# Mutating a minibinder against a DUF4160 protein

The starting design is a 72-residue minibinder built from a helix and three strands. Its third strand lies alongside a strand of the target, a DUF4160 domain-containing protein from Bacteroidota, while its helix and loops reach neighboring helices.

Target sequence: MKKSLLLLLLFCTLRGLAQESSSDKSVMLLTTFTIPDRSVLDTLGKKMDIDTLMNIYRRAVELNPMIKSFRVLIHYYGPDSHKVLFITEIDAMRNIDLADEKTNELVNASLTNETKRKEFWRVWNRLFDRHEDALMQDFVKPK

Starting binder: DWRDKAREIARFYARLNDIPERDVDFDYEVERFDFEDGYLVRLTVDIYERDEDGNETLASHLRRFYWRDADD

The two are predicted to dock like this:
Amino acid sequence: MKKSLLLLLLFCTLRGLAQESSSDKSVMLLTTFTIPDRSVLDTLGKKMDIDTLMNIYRRAVELNPMIKSFRVLIHYYGPDSHKVLFITEIDAMRNIDLADEKTNELVNASLTNETKRKEFWRVWNRLFDRHEDALMQDFVKPK
Amino acid sequence: DWRDKAREIARFYARLNDIPERDVDFDYEVERFDFEDGYLVRLTVDIYERDEDGNETLASHLRRFYWRDADD
Repeated sequence: MKKSLLLLLLFCTLRGLAQESSSDKSVMLLTTFTIPDRSVLDTLGKKMDIDTLMNIYRRAVELNPMIKSFRVLIHYYGPDSHKVLFITEIDAMRNIDLADEKTNELVNASLTNETKRKEFWRVWNRLFDRHEDALMQDFVKPK
Repeated sequence: DWRDKAREIARFYARLNDIPERDVDFDYEVERFDFEDGYLVRLTVDIYERDEDGNETLASHLRRFYWRDADD
């Protein structure tokens, strides 16, 4: 009888631990940027090479333990020619702002020169200062 | 709290661009989405620069998500 009650209590505890809350589920953050026209891009590129800027950011994301995957999609053909899409898989919804903070910290750590760090963020902000965000989940992803 | 967060974002923008804070204004919007164990906030911040003639232009339109645990 006492063993049966202990087993029932253990089962209820294990069942509670196995249930994943909404804040524990991974999410896909879709950020759609409207980027400047070519003349502005050329001007920004003179201050900091855009491919180098993107590589610095991608390397920071790769070191971020809260980010499971990251993709950058650029316009190829079709409508919305000024759009760039970031798809960021965050390991849990509760980490959504912490993940962003960690990425920014990692960028800053990789740019030890204060002048280069300030220029990185100036170019970044001018390049990506207009965006829309949506949270998505994989259609077939369990739990 | 969220107004203070939006103000800090606008102040960071001003410092980054060497603009006096008095020449930068902001507006913000908060959307809250409730879940069983907390809530998600989408903070939208519009940042405006004012020139010497008093003309304001939209300089930035940002959105950020924040998670907050449920109150006890």

The binder's H61 pairs backbone to backbone with the target's D129 and H131. Further along, the binder's F65 and W67 rest on the target, and its L16 meets a target helix.

All structures here are computed, and every statement about binding is a prediction drawn from them rather than a measurement. Each round mutates the incumbent, the best design so far.

## Round 1: E36D

Adding E36D to the binder should make no real difference to binding. The binder's E36 sits in a loop and hydrogen-bonds to the target's S22, including its backbone. The shorter aspartate keeps these bonds, so either acid seems able to do the job. The starting design remains the incumbent.

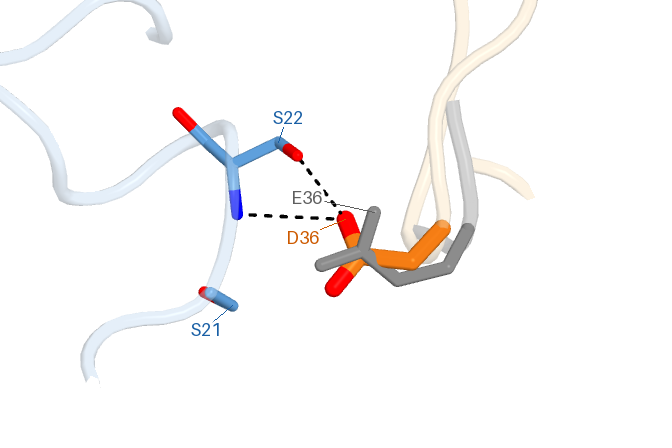
E36D beside the target's S21 and S22, with the old side chain gray, the new one orange and target residues blue. Here and below, any dashes link polar atoms that lie close in one sampled model; the text follows the consensus of the predictions, so the two can differ.

## Round 2: L16R

The L16R variant is predicted to be a weaker binder than the incumbent. From the binder's helix, leucine nestles against the target's W121, R122 and N125. Arginine keeps the W121 contact and a backbone hydrogen bond to R122, but gives up the remaining packing. It probably fits less snugly, and brings positive charge to an already basic patch.

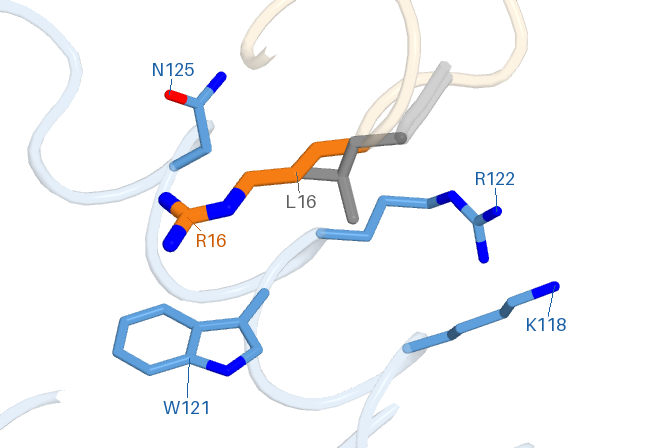
L16R with the target's K118, W121, R122 and N125.

## Round 3: F65E

Summed up briefly, the prediction for F65E is much worse. The phenylalanine, on the binder's third strand, lies against the target's L29, I96, D133 and L135. With glutamate, no reliable bound arrangement emerges, so there are no new contacts to inspect. A negative charge is plausibly a poor match for an oily patch bordered by an aspartate.

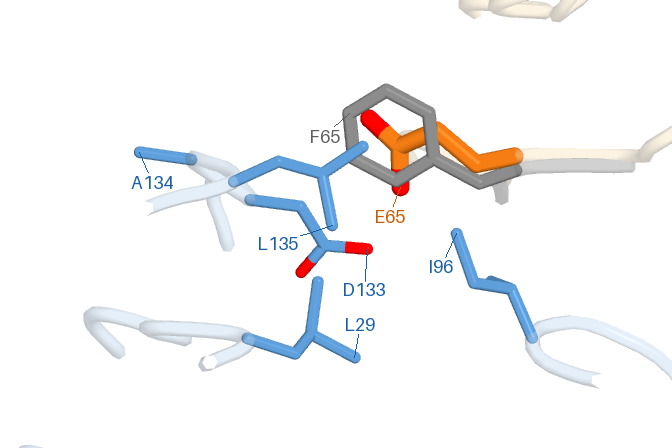
F65E with the target's L29, I96, D133, A134 and L135.

## Round 4: Y66N

For Y66N, the model expects binding to fall. Both tyrosine and asparagine touch the target's D97 from the third strand. The losses come elsewhere: the binder's F65 leaves the target's L29, and its D37 loses a hydrogen bond to the backbone of the target's S23. Tyrosine, which suits strands better than asparagine does, may help hold this region in shape.

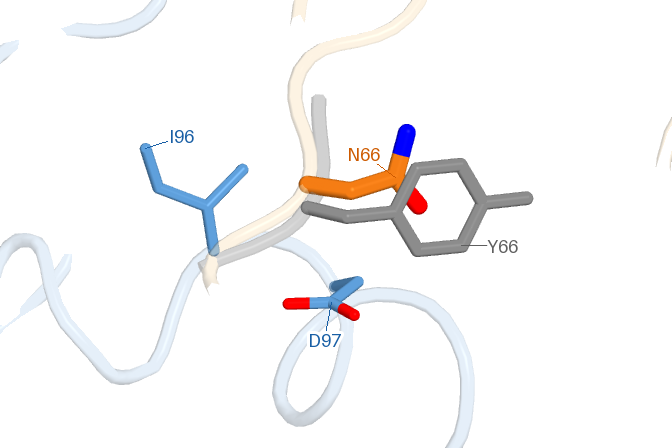
Y66N with the target's I96 and D97.

## Round 5: D37Q

The computed verdict on D37Q is reduced binding. In the binder's loop, aspartate hydrogen-bonds to the target's S21 and S23, whereas glutamine only grazes S23. The neighboring binder residue E36 also loses its bonds to the target's S22. A short, charged acceptor appears to anchor this loop better than a longer, neutral amide.

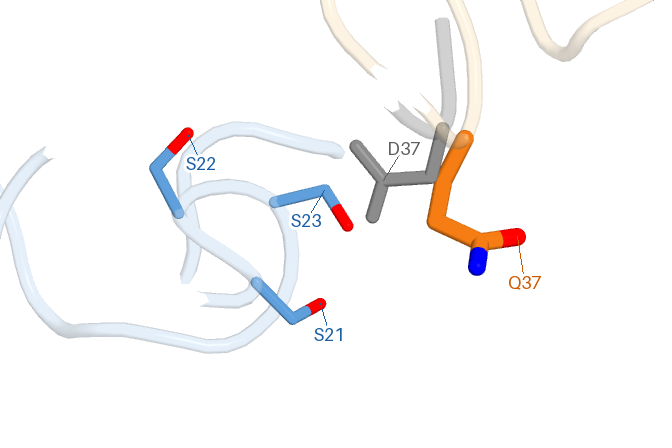
D37Q with the target's S21, S22 and S23.

## Round 6: L40F

Adding L40F should make binding much weaker. Leucine, on the binder's second strand, leans on the target's M93. Phenylalanine keeps that contact and also reaches L135, but the binder's E36 loses its bonds to the target's S22, and D37 its bond to the S23 backbone. The bulkier ring may push the loop out of place.

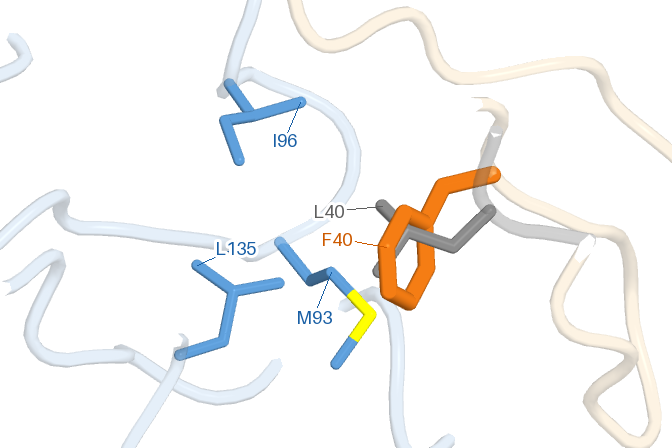
L40F with the target's M93, I96 and L135.

## Round 7: F65L

Built from the incumbent, the F65L variant is predicted to be neither stronger nor weaker. Leucine still meets the target's I96 and L135 but no longer L29 or D133. Other contacts shuffle, with the binder's L40 reaching the target's I96 and its L58 losing a backbone bond to R130. A smaller hydrophobe seems adequate, though the incumbent keeps F65.

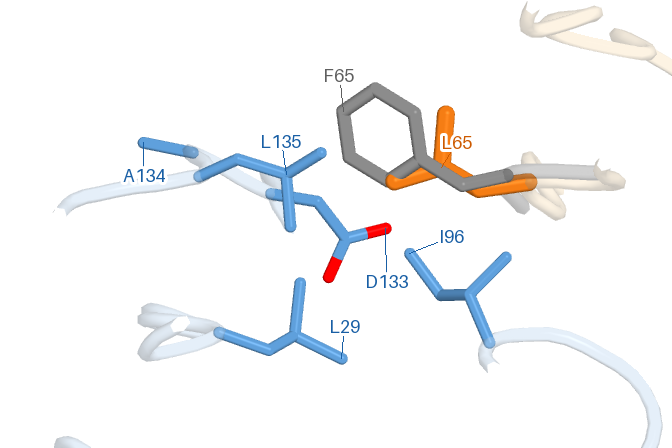
F65L with the target's L29, I96, D133, A134 and L135.

## Round 8: F33R

In a word, the forecast for F33R is neutral. Neither side chain makes lasting contact with the target from this spot on the binder's first strand, which probably explains why so drastic a swap matters so little. The binder's D37 loses its bond to the target's S23 backbone at no evident cost. F33 stays.

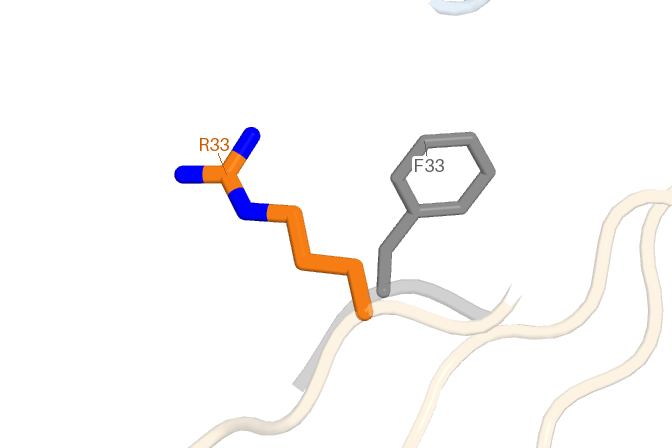
F33R, with no target residue close enough to draw.

## Round 9: R15M

With R15M, the model expects binding to hold. Arginine and methionine alike merely brush the target's K118 from the binder's helix, and the binder's L16 loses its packing against R122. The charge at this peripheral position appears to matter little, and the mutation is not kept.

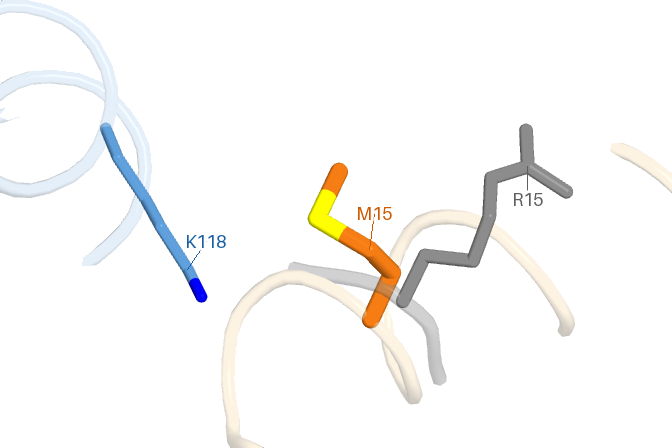
R15M with the target's K118.

## Round 10: L16N

The modelled verdict on L16N is reduced binding. Asparagine retains the backbone hydrogen bond to the target's R122 but none of leucine's packing against W121, R122 and N125. Together with L16R, this suggests that the site wants a nonpolar side chain.

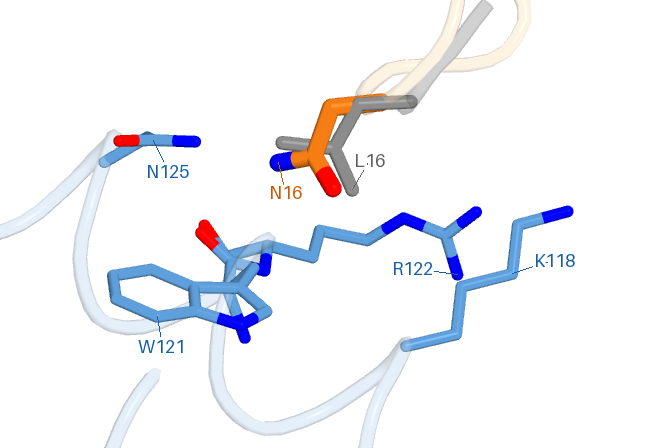
L16N with the target's K118, W121, R122 and N125.

## Round 11: S60Q

Adding S60Q should make binding tighter. Serine, on the binder's third strand, hydrogen-bonds to the backbone of the target's D129. Glutamine instead lies against D129 and reaches the backbone of N125, while the binder's A59 gains a backbone bond to the target's R130. The extra length probably lets it tie the paired strands to the target's helix. The S60Q variant becomes the incumbent.

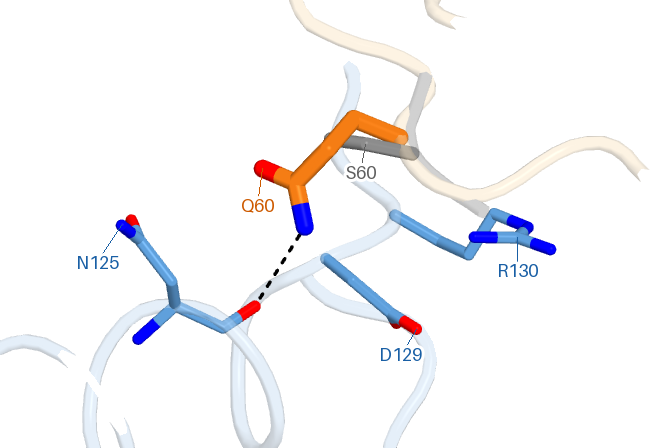
S60Q with the target's N125, D129 and R130.

## Round 12: L62V

The L62V variant, built on the new incumbent, is predicted to be the weaker binder. In this background the third-strand leucine rests against the target's H131, and so does valine. The contacts do not explain the drop, although a shorter side chain may cover less surface.

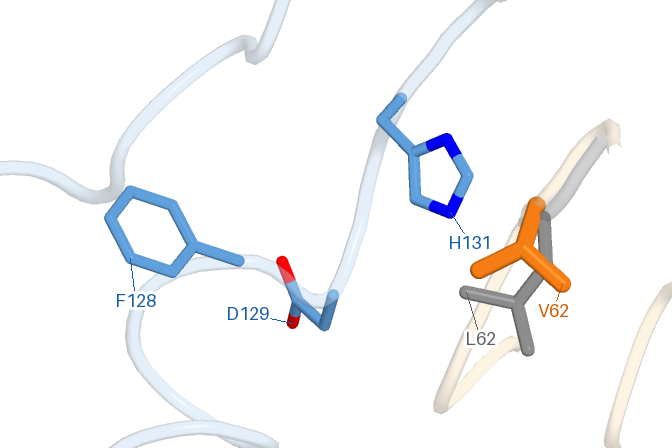
L62V with the target's F128, D129 and H131.

## Round 13: R63Q

My one-word summary of the prediction for R63Q is better. Arginine, midway along the binder's third strand, lies across the target's E132 and D133 and forms a salt bridge with E132. Glutamine keeps the packing but trades the bridge for a hydrogen bond to the D133 backbone. A well-placed backbone bond may be worth more here than a flexible ion pair. R63Q joins S60Q in the incumbent.

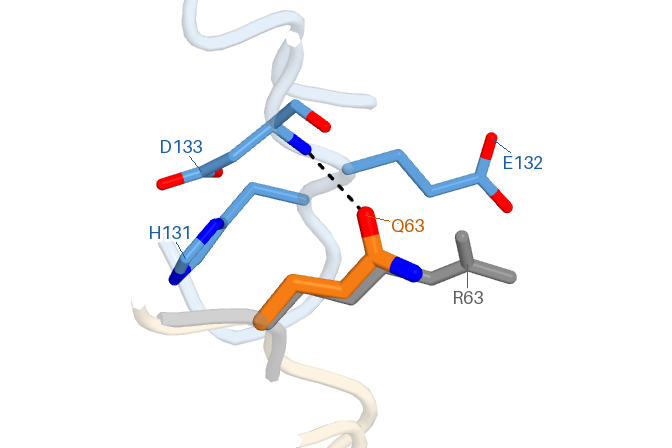
R63Q with the target's H131, E132 and D133.

## Round 14: L62I

For L62I, the model expects binding to stay about level. Isoleucine touches the target's H131 just as leucine does. It branches near the backbone like valine but matches leucine in size, which hints that size was valine's shortcoming. L62 stays.

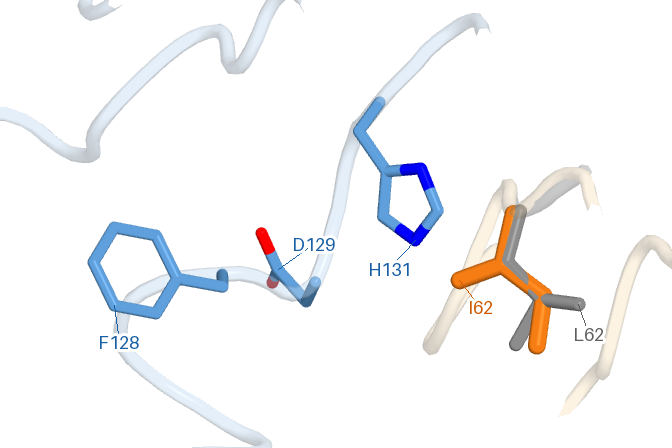
L62I with the target's F128, D129 and H131.

## Round 15: W67G

The computed verdict on W67G is sharply reduced binding. The third-strand tryptophan spreads over the target's S23, M93 and R94, and its backbone hydrogen-bonds to D97. Glycine hardly engages this surface. The binder's F35, D37 and D69 also lose contacts with the target's S22, S21 and R94, respectively, so the large ring likely steadies this whole end of the interface.

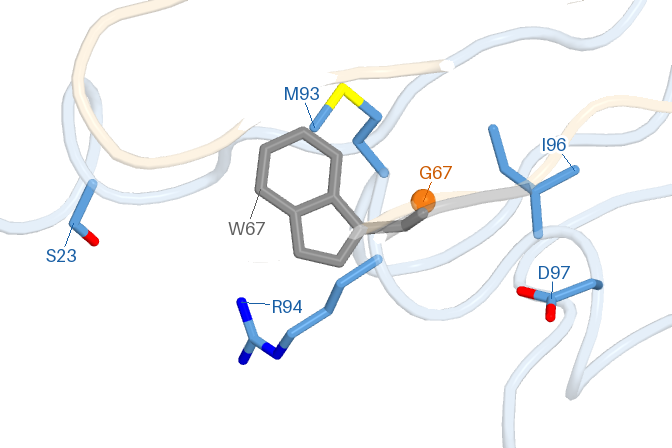
W67G with the target's S23, M93, R94, I96 and D97.

## Round 16: F65K

Adding F65K should make binding weaker. Lysine keeps most of phenylalanine's contacts, missing only the target's A134, and forms a salt bridge with D133. Meanwhile, the binder's L40 shifts from the target's M93 to I96, and its D69 loses the bridge to R94. The long chain and complementary charge may explain why lysine costs less than glutamate did, but this patch seems to prefer no charge at all.

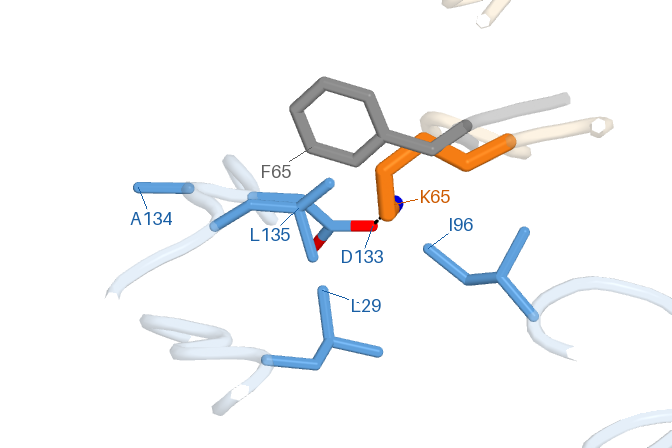
F65K with the target's L29, I96, D133, A134 and L135.

## The resulting design

The best design overall is S60Q/R63Q, predicted to bind far better than the start, with a confidently modelled interface.

Final binder: DWRDKAREIARFYARLNDIPERDVDFDYEVERFDFEDGYLVRLTVDIYERDEDGNETLAQHLQRFYWRDADD

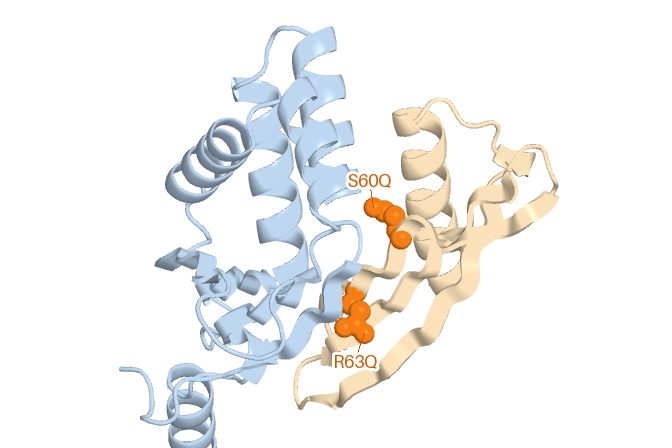
The final complex, with the target pale blue, the binder pale orange and the changed side chains as orange spheres.

## What this target wants

The predictions favor a binder strand paired with the target's backbone around D129 and H131. Glutamines at binder positions 60 and 63 reinforce it by reaching the backbones of the target's N125 and D133.

Around that strand, they favor hydrophobic packing: phenylalanine or leucine at binder position 65 against the target's I96 and L135, tryptophan at 67 over M93 and R94, and leucines at 16 against W121 and at 40 against M93. Binder position 62 does best with leucine or isoleucine, 66 with tyrosine, and 37 with an aspartate facing the target's serines. Positions 15, 33 and 36 tolerate the swaps tried.

The changes the predictions discourage in the binder are charge at 65, polar side chains at 16, an aromatic ring at 40, a longer amide at 37, and smaller residues at 62, 66 or 67.